A tyrosine on a loop, with a phenylalanine beside it and helices nearby, is the landmark of this site. The target is a SiaC family regulatory phosphoprotein domain-containing protein from Marivirga, possibly a single domain of it, and the binder is a 65-residue minibinder. Every structure and binding effect described here is computed, and none is measured.

Target sequence: MFRMSGTHQRPTVVIDIEKGFFEISGSSIPENPMDVFTPIFDHLNRYMEDPCPVTELHFRLDYFNTSTSKLMLDMIHKMESIKEQNGKDVKIKWFYREADDDMMEIGEDFANLCRLPIEIIPYS

Starting binder: RTIVRYFDADDELLFVLLAQYDVDEADLQELYDDYGSDDTTYATVRDADGNVRTALIDGGVVRFV

That tyrosine is the target's Y63. The binder's second strand lies across it and the target's F64, T66, I106 and F110, while binder arginines pair with the target's D100, D102, E105 and D109. Each round mutates the running best, initially the starting binder, and mutation positions always refer to the binder.

## Round 1: positions 15, 20 and 46

Are F to L at position 15, Q to L at 20 and R to K at 46 tolerated without loss of affinity? F15 rests on target K70 and L73, Q20 on I29 and Y63, and R46 pairs with D102 and E105.

Prediction: Yes, affinity even improves, making this the running best. L15 only grazes the target, L20 keeps I29 and K46 keeps E105. The binder's V16 gains target I106, and its L17 and L18 reach S69. The strand may sit more snugly, though no single mutation can be credited.

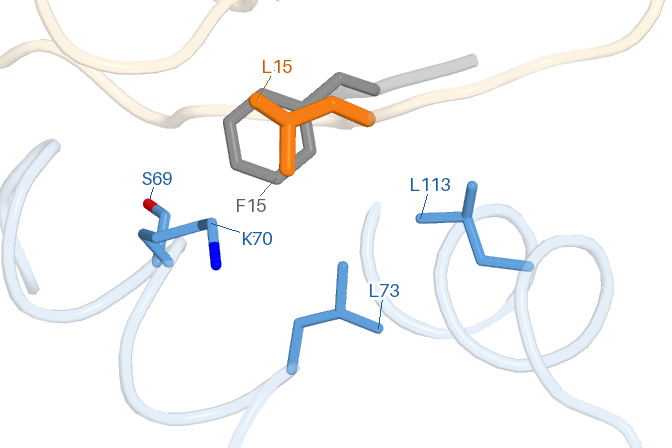
F to L at position 15 near target K70, L73 and L113, with the old side chain gray, the new one orange and target residues blue. Here and below, any dashes link polar atoms that lie close in one sampled model; the text counts only contacts that most of the models share.

## Round 2: positions 16 and 46

Which way do V to L at position 16 and K to R at 46 shift affinity? V16 nestles among target I106, D109, F110 and L113, and K46 pairs with E105.

Prediction: Sharply downward, with no reliable bound arrangement. The starting binder accommodates R46, so crowding by the longer leucine is the likelier cause.

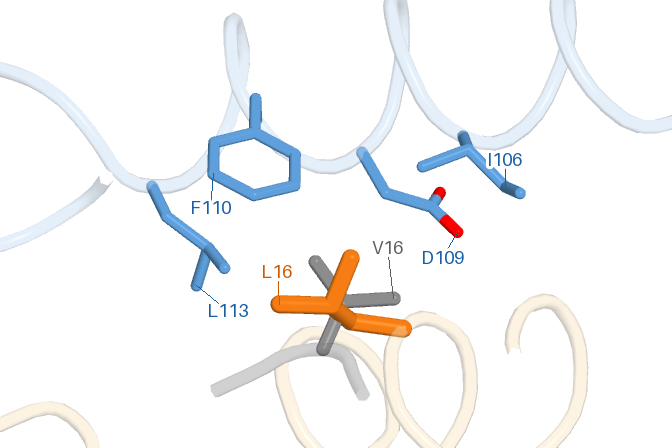
V to L at position 16 among target I106, D109, F110 and L113.

## Round 3: positions 13 and 19

What do L to E at position 13 and A to V at 19 do to complex formation? L13 lies against target D109 and L113, and A19 brushes T66.

Prediction: It is strongly disfavoured, and the model cannot place the binder with confidence. Glutamate would put negative charge beside target D109, a plausible cause, though valine may contribute.

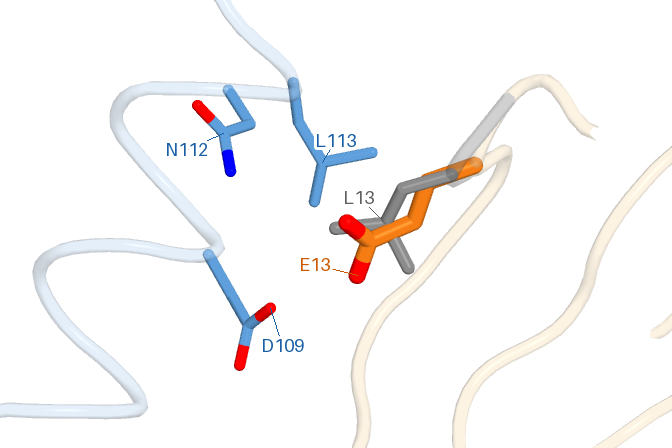
L to E at position 13 beside target D109, N112 and L113.

## Round 4: positions 15, 31 and 35

How is binding affected by L to Y at positions 15 and 31, with Y to R at 35? L15 skims target K70, L73 and L113. From the binder's helix, L31 touches T66, and Y35 touches T66 and K70.

Prediction: Very negatively. Y31 and R35 keep those partners, and Y15 grazes only L113. The binder's L18 loses its backbone hydrogen bonds to target T66 and S69, while its V16 gains one to S69, suggesting a displaced strand.

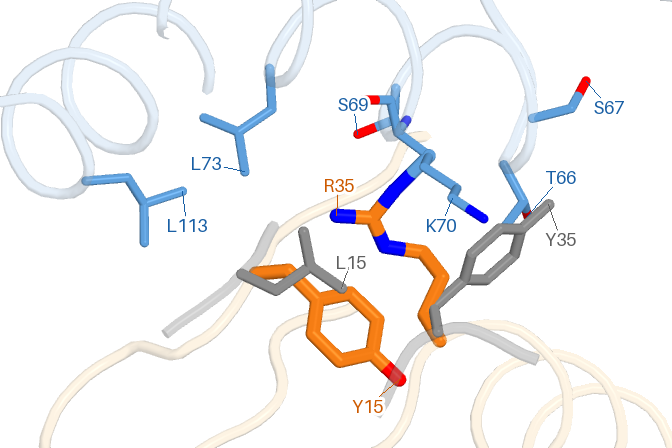
Y to R at position 35 and L to Y at 15 near target T66, S69, K70 and L73.

## Round 5: positions 19 and 20

Do A to N at position 19 and L to F at 20 favour binding? A19 lightly meets target T66, and L20 leans on I29.

Prediction: They disfavour it. Both new residues make backbone hydrogen bonds to target Y63, and F20 packs against Y63 and I29. However, the binder's L17 and L18 let go of S69, perhaps the costlier change.

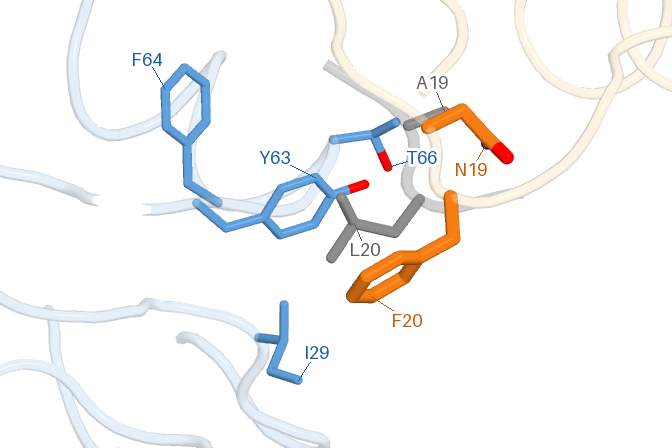
L to F at position 20 and A to N at 19 near target I29, Y63, F64 and T66.

## Round 6: positions 15, 18 and 20

Can affinity withstand L to F at position 15, L to Y at 18 and L to M at 20? L15 skims target K70, L73 and L113, and L20 touches I29. L18 packs against F64 and I106, its backbone bonding to T66 and S69.

Prediction: No, much affinity is lost. F15 settles on target K70 and L73, and Y18 and M20 add Y63, but the strand loses S69 and the binder's V16 loses I106. The added bulk may pry the strand away.

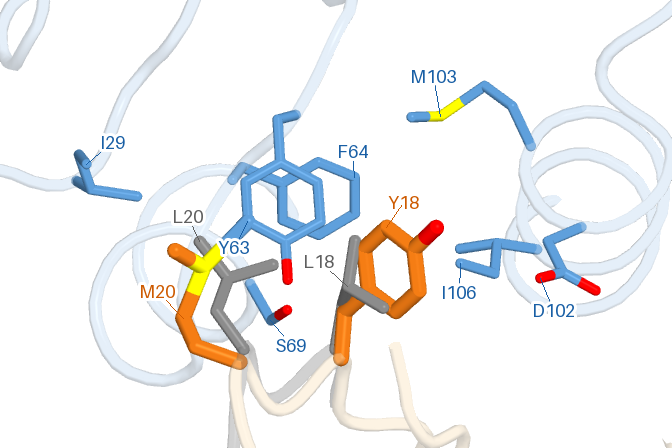
L to Y at position 18 and L to M at 20 near target I29, Y63, F64 and I106.

## Round 7: position 16

In which direction does V to W at position 16 move affinity? The valine is surrounded by target I106, D109, F110 and L113.

Prediction: Steeply downward, with no trustworthy complex. Alongside the leucine variant, this lone mutation suggests a space too tight for much more than valine.

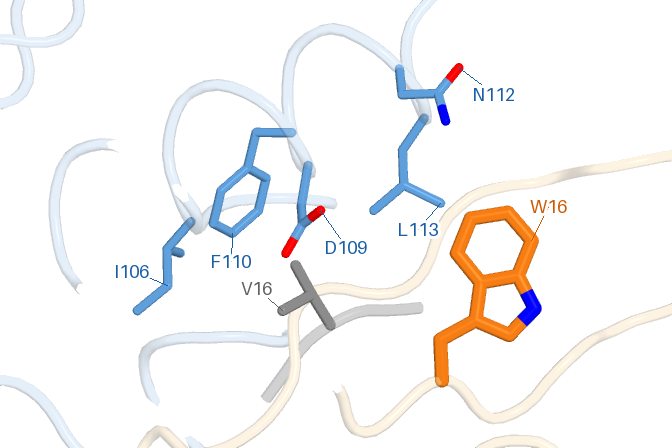
V to W at position 16, overlaid on the earlier design's pose, among target I106, D109, F110 and L113.

## Round 8: position 15

How does complex formation respond to L to W at position 15? The leucine has only glancing contact with target K70, L73 and L113.

Prediction: It is strongly disfavoured. W15 presses on target T66 and K70, while the binder's L18 leaves F64 and the T66 backbone for Y63. A large ring here seems to shift the strand, consistent with rounds 4 and 6.

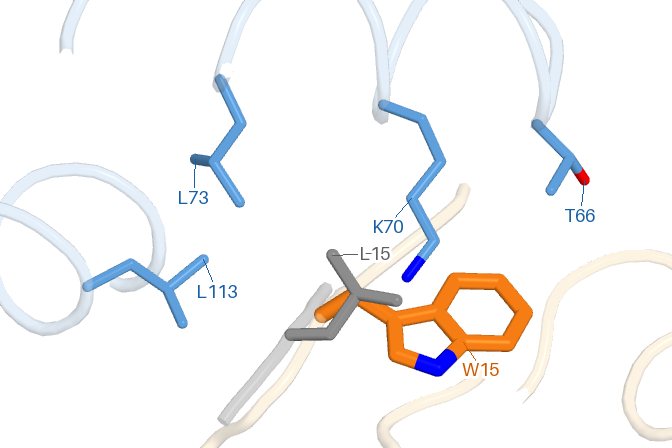
L to W at position 15 near target T66, K70, L73 and L113.

## Round 9: positions 15, 18 and 19

What happens to binding with L to M at position 15, L to E at 18 and A to V at 19? L15 skims target K70, L73 and L113, and A19 skims T66. L18 contacts F64, I106, T66 and S69.

Prediction: It suffers. M15 and V19 stay peripheral, while E18 touches target Y63 and I106 but loses F64 and both backbone bonds. Charge probably suits this hydrophobic patch poorly. New polar links, from binder Y35 to target T66 and binder K46 to target D102, do not compensate.

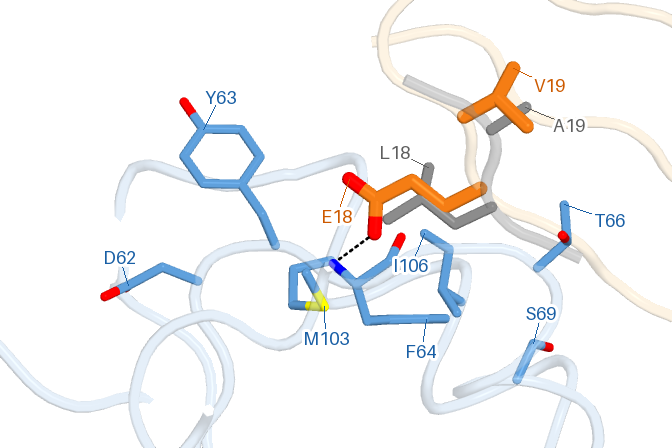
L to E at position 18 and A to V at 19 near target Y63, F64, T66 and I106.

## Round 10: position 46

Does K to N at position 46 favour or disfavour binding? The lysine forms a salt bridge with target E105.

Prediction: It disfavours it. N46 finds no lasting partner, probably because it lacks both the reach and the positive charge to engage the glutamate.

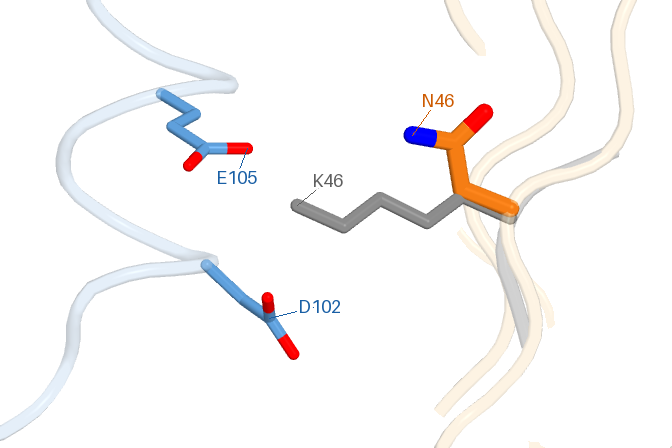
K to N at position 46 near target D102 and E105.

## Round 11: positions 19 and 31

Is affinity preserved with A to T at position 19 and L to Y at 31? A19 brushes target T66, and L31 rests against it.

Prediction: Yes, it even rises, and both mutations enter the running best. T19 grazes target F64 and T66, Y31 stays on T66, and the binder's V16 loses I106. These contacts do not explain the gain.

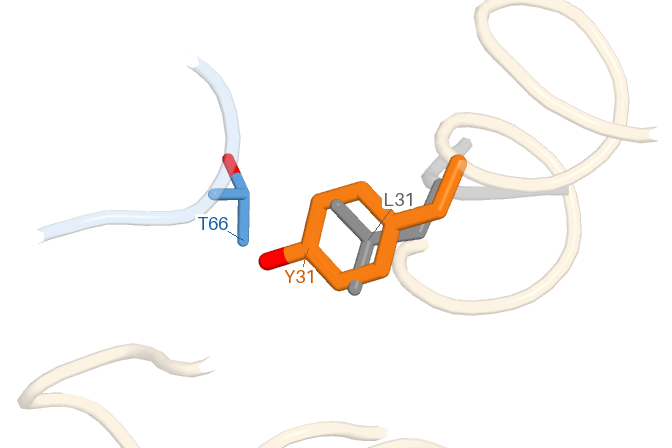
L to Y at position 31 beside target T66.

## Round 12: position 14

Which way does L to Q at position 14 push affinity? The leucine just reaches target L113.

Prediction: Downward. Q14 grazes the same residue, but the binder's L17 slips off target S69. The leucine may help position the strand.

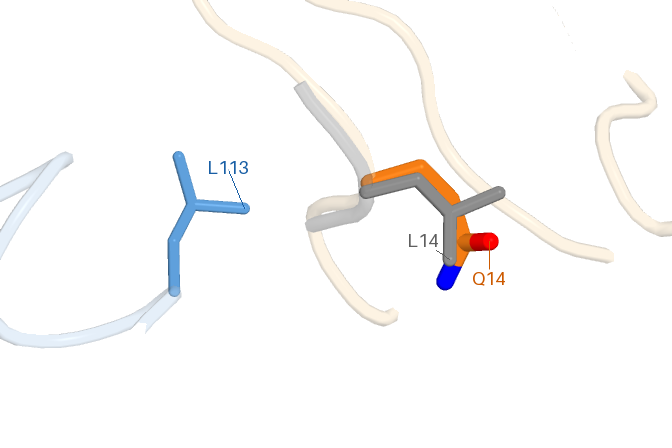
L to Q at position 14 near target L113.

## Round 13: positions 14 and 18

How does complex formation fare with L to I at positions 14 and 18? L14 grazes target L113, while L18 packs against F64 and I106 and bonds to T66 and S69.

Prediction: It is heavily disfavoured. I14 now grazes target L73. I18 adds Y63 and M103, but trades its backbone bonds for one to F64, and the S69 bond passes to the binder's V16. Branching nearer the backbone may realign the strand.

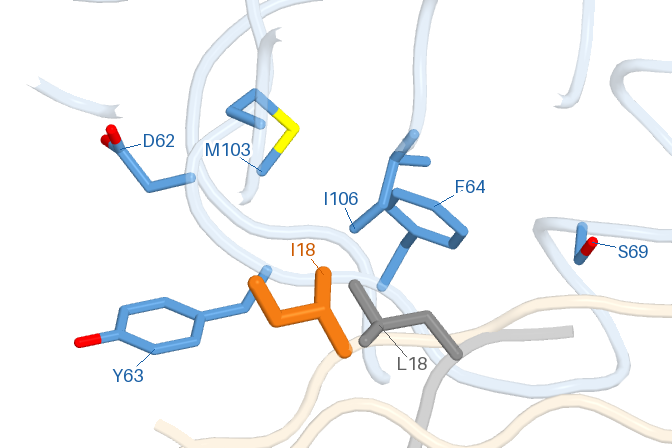
L to I at position 18 among target Y63, F64, M103 and I106.

## Round 14: position 19

How is binding affected by T to A at position 19? The threonine touches target F64 and T66 only lightly.

Prediction: Very negatively, and no dependable pose emerges. With Y31 present, threonine matters more than its contacts suggest, perhaps because it favours strand geometry more than alanine does.

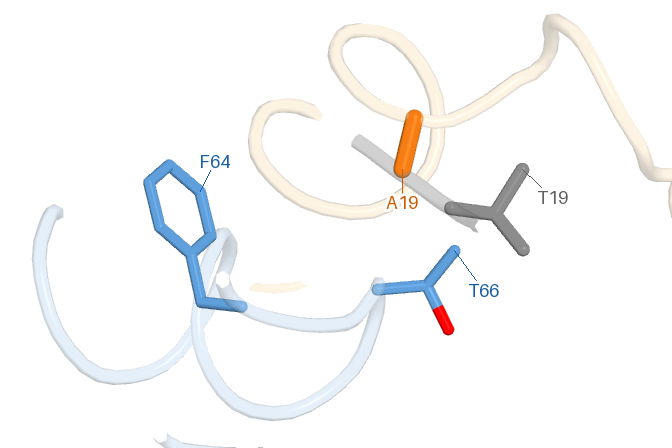
T to A at position 19, overlaid on the earlier design's pose, near target F64 and T66.

## Round 15: positions 14, 19 and 39

Is binding helped or hindered by L to Q at position 14, T to A at 19 and D to E at 39? L14 skims target L113, T19 skims F64 and T66, and D39 has no stable partner.

Prediction: Greatly hindered. Q14 still grazes target L113, neither A19 nor E39 holds a contact, and the binder's L17 leaves S69. The first two mutations are each unfavourable alone, which probably accounts for this.

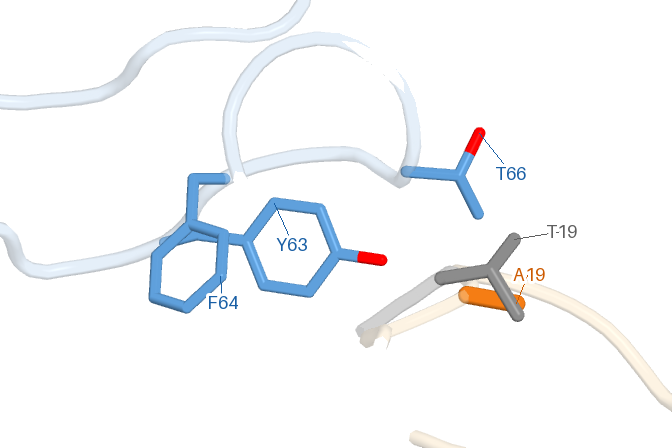
T to A at position 19 near target Y63, F64 and T66.

## Round 16: positions 14 and 39

Are L to Q at position 14 and D to E at 39 tolerated on their own? L14 brushes target L113, and D39 makes no persistent contact.

Prediction: No, affinity falls. Q14 and E39 mirror the old contacts, and the binder's L17 again loses target S69. The drop is milder than in round 15, supporting a role for T19.

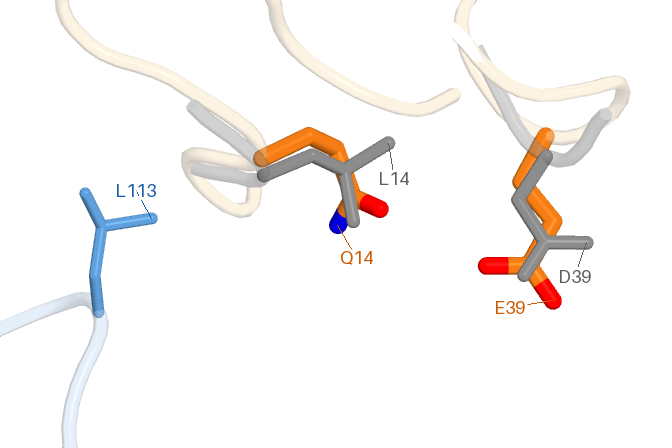
L to Q at position 14 and D to E at 39, with target L113.

## Round 17: positions 31, 41 and 58

Where does affinity go with Y to L at position 31, T to S at 41 and D to R at 58? Y31 lies on target T66, and the other two have no regular target partner.

Prediction: Downward. L31 keeps target T66, S41 and R58 remain unengaged, and the binder's L17 loses S69. Tyrosine may brace the interface better, but the other mutations could be responsible.

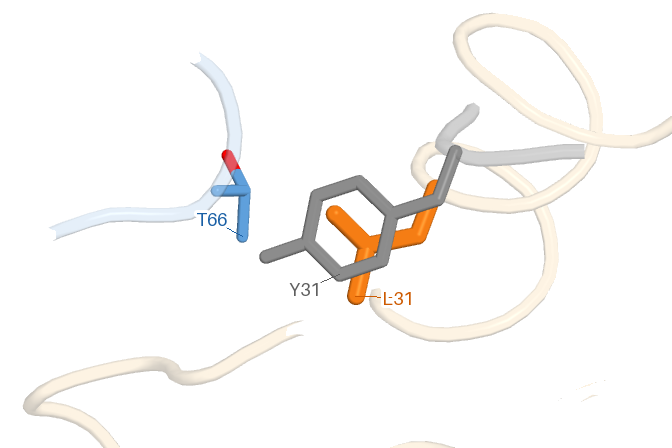
Y to L at position 31 beside target T66.

## Round 18: position 28

What does L to A at position 28 do to complex formation? This helix leucine has no sustained contact with the target.

Prediction: It is favoured, giving a new running best. A28 makes no lasting contact either, but the binder's V16 regains target I106. The effect is presumably indirect, perhaps through packing within the binder.

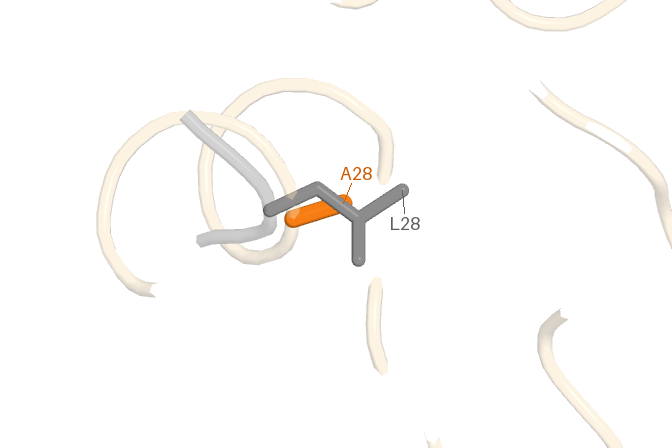
L to A at position 28, with no target residue close enough to draw.

## What the predictions favour

The best design comes from round 18 and carries L15, T19, L20, A28, Y31 and K46. It is predicted to bind far better than the starting binder, with a confidently modelled interface.

Final binder: RTIVRYFDADDELLLVLLTLYDVDEADAQEYYDDYGSDDTTYATVKDADGNVRTALIDGGVVRFV

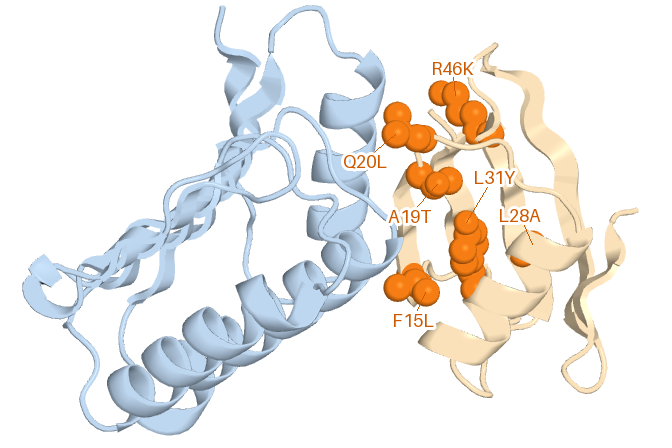
The whole final complex, with the target pale blue, the binder pale orange and side chains that differ from the start as orange spheres.

The predictions favour a closely fitted hydrophobic strand. The binder's V16 sits among target I106, D109, F110 and L113. Its L18 covers Y63, F64 and I106, with backbone bonds to T66 and S69. Its L17 rests on T66 and S69, and many of the poorer variants lose that S69 contact. Around this core, the favoured binder has leucines at 13, 14, 15 and 20, threonine at 19, a small residue at 28, and tyrosines at 31 and 35 against target T66.

The target's acidic residues call for long, positive side chains: binder K46 meets E105, while the unmutated R1 meets D100 and R5 meets E105 and D109.

The predictions argue against bulk at 15 or 16, glutamine at 14, alanine at 19 alongside Y31, and a short neutral residue at 46. Less certainly, since other mutations accompany them, they discourage glutamate at 13 and replacements for leucine at 18. Extra contacts do not appear to pay when they move the strand off its backbone bonds.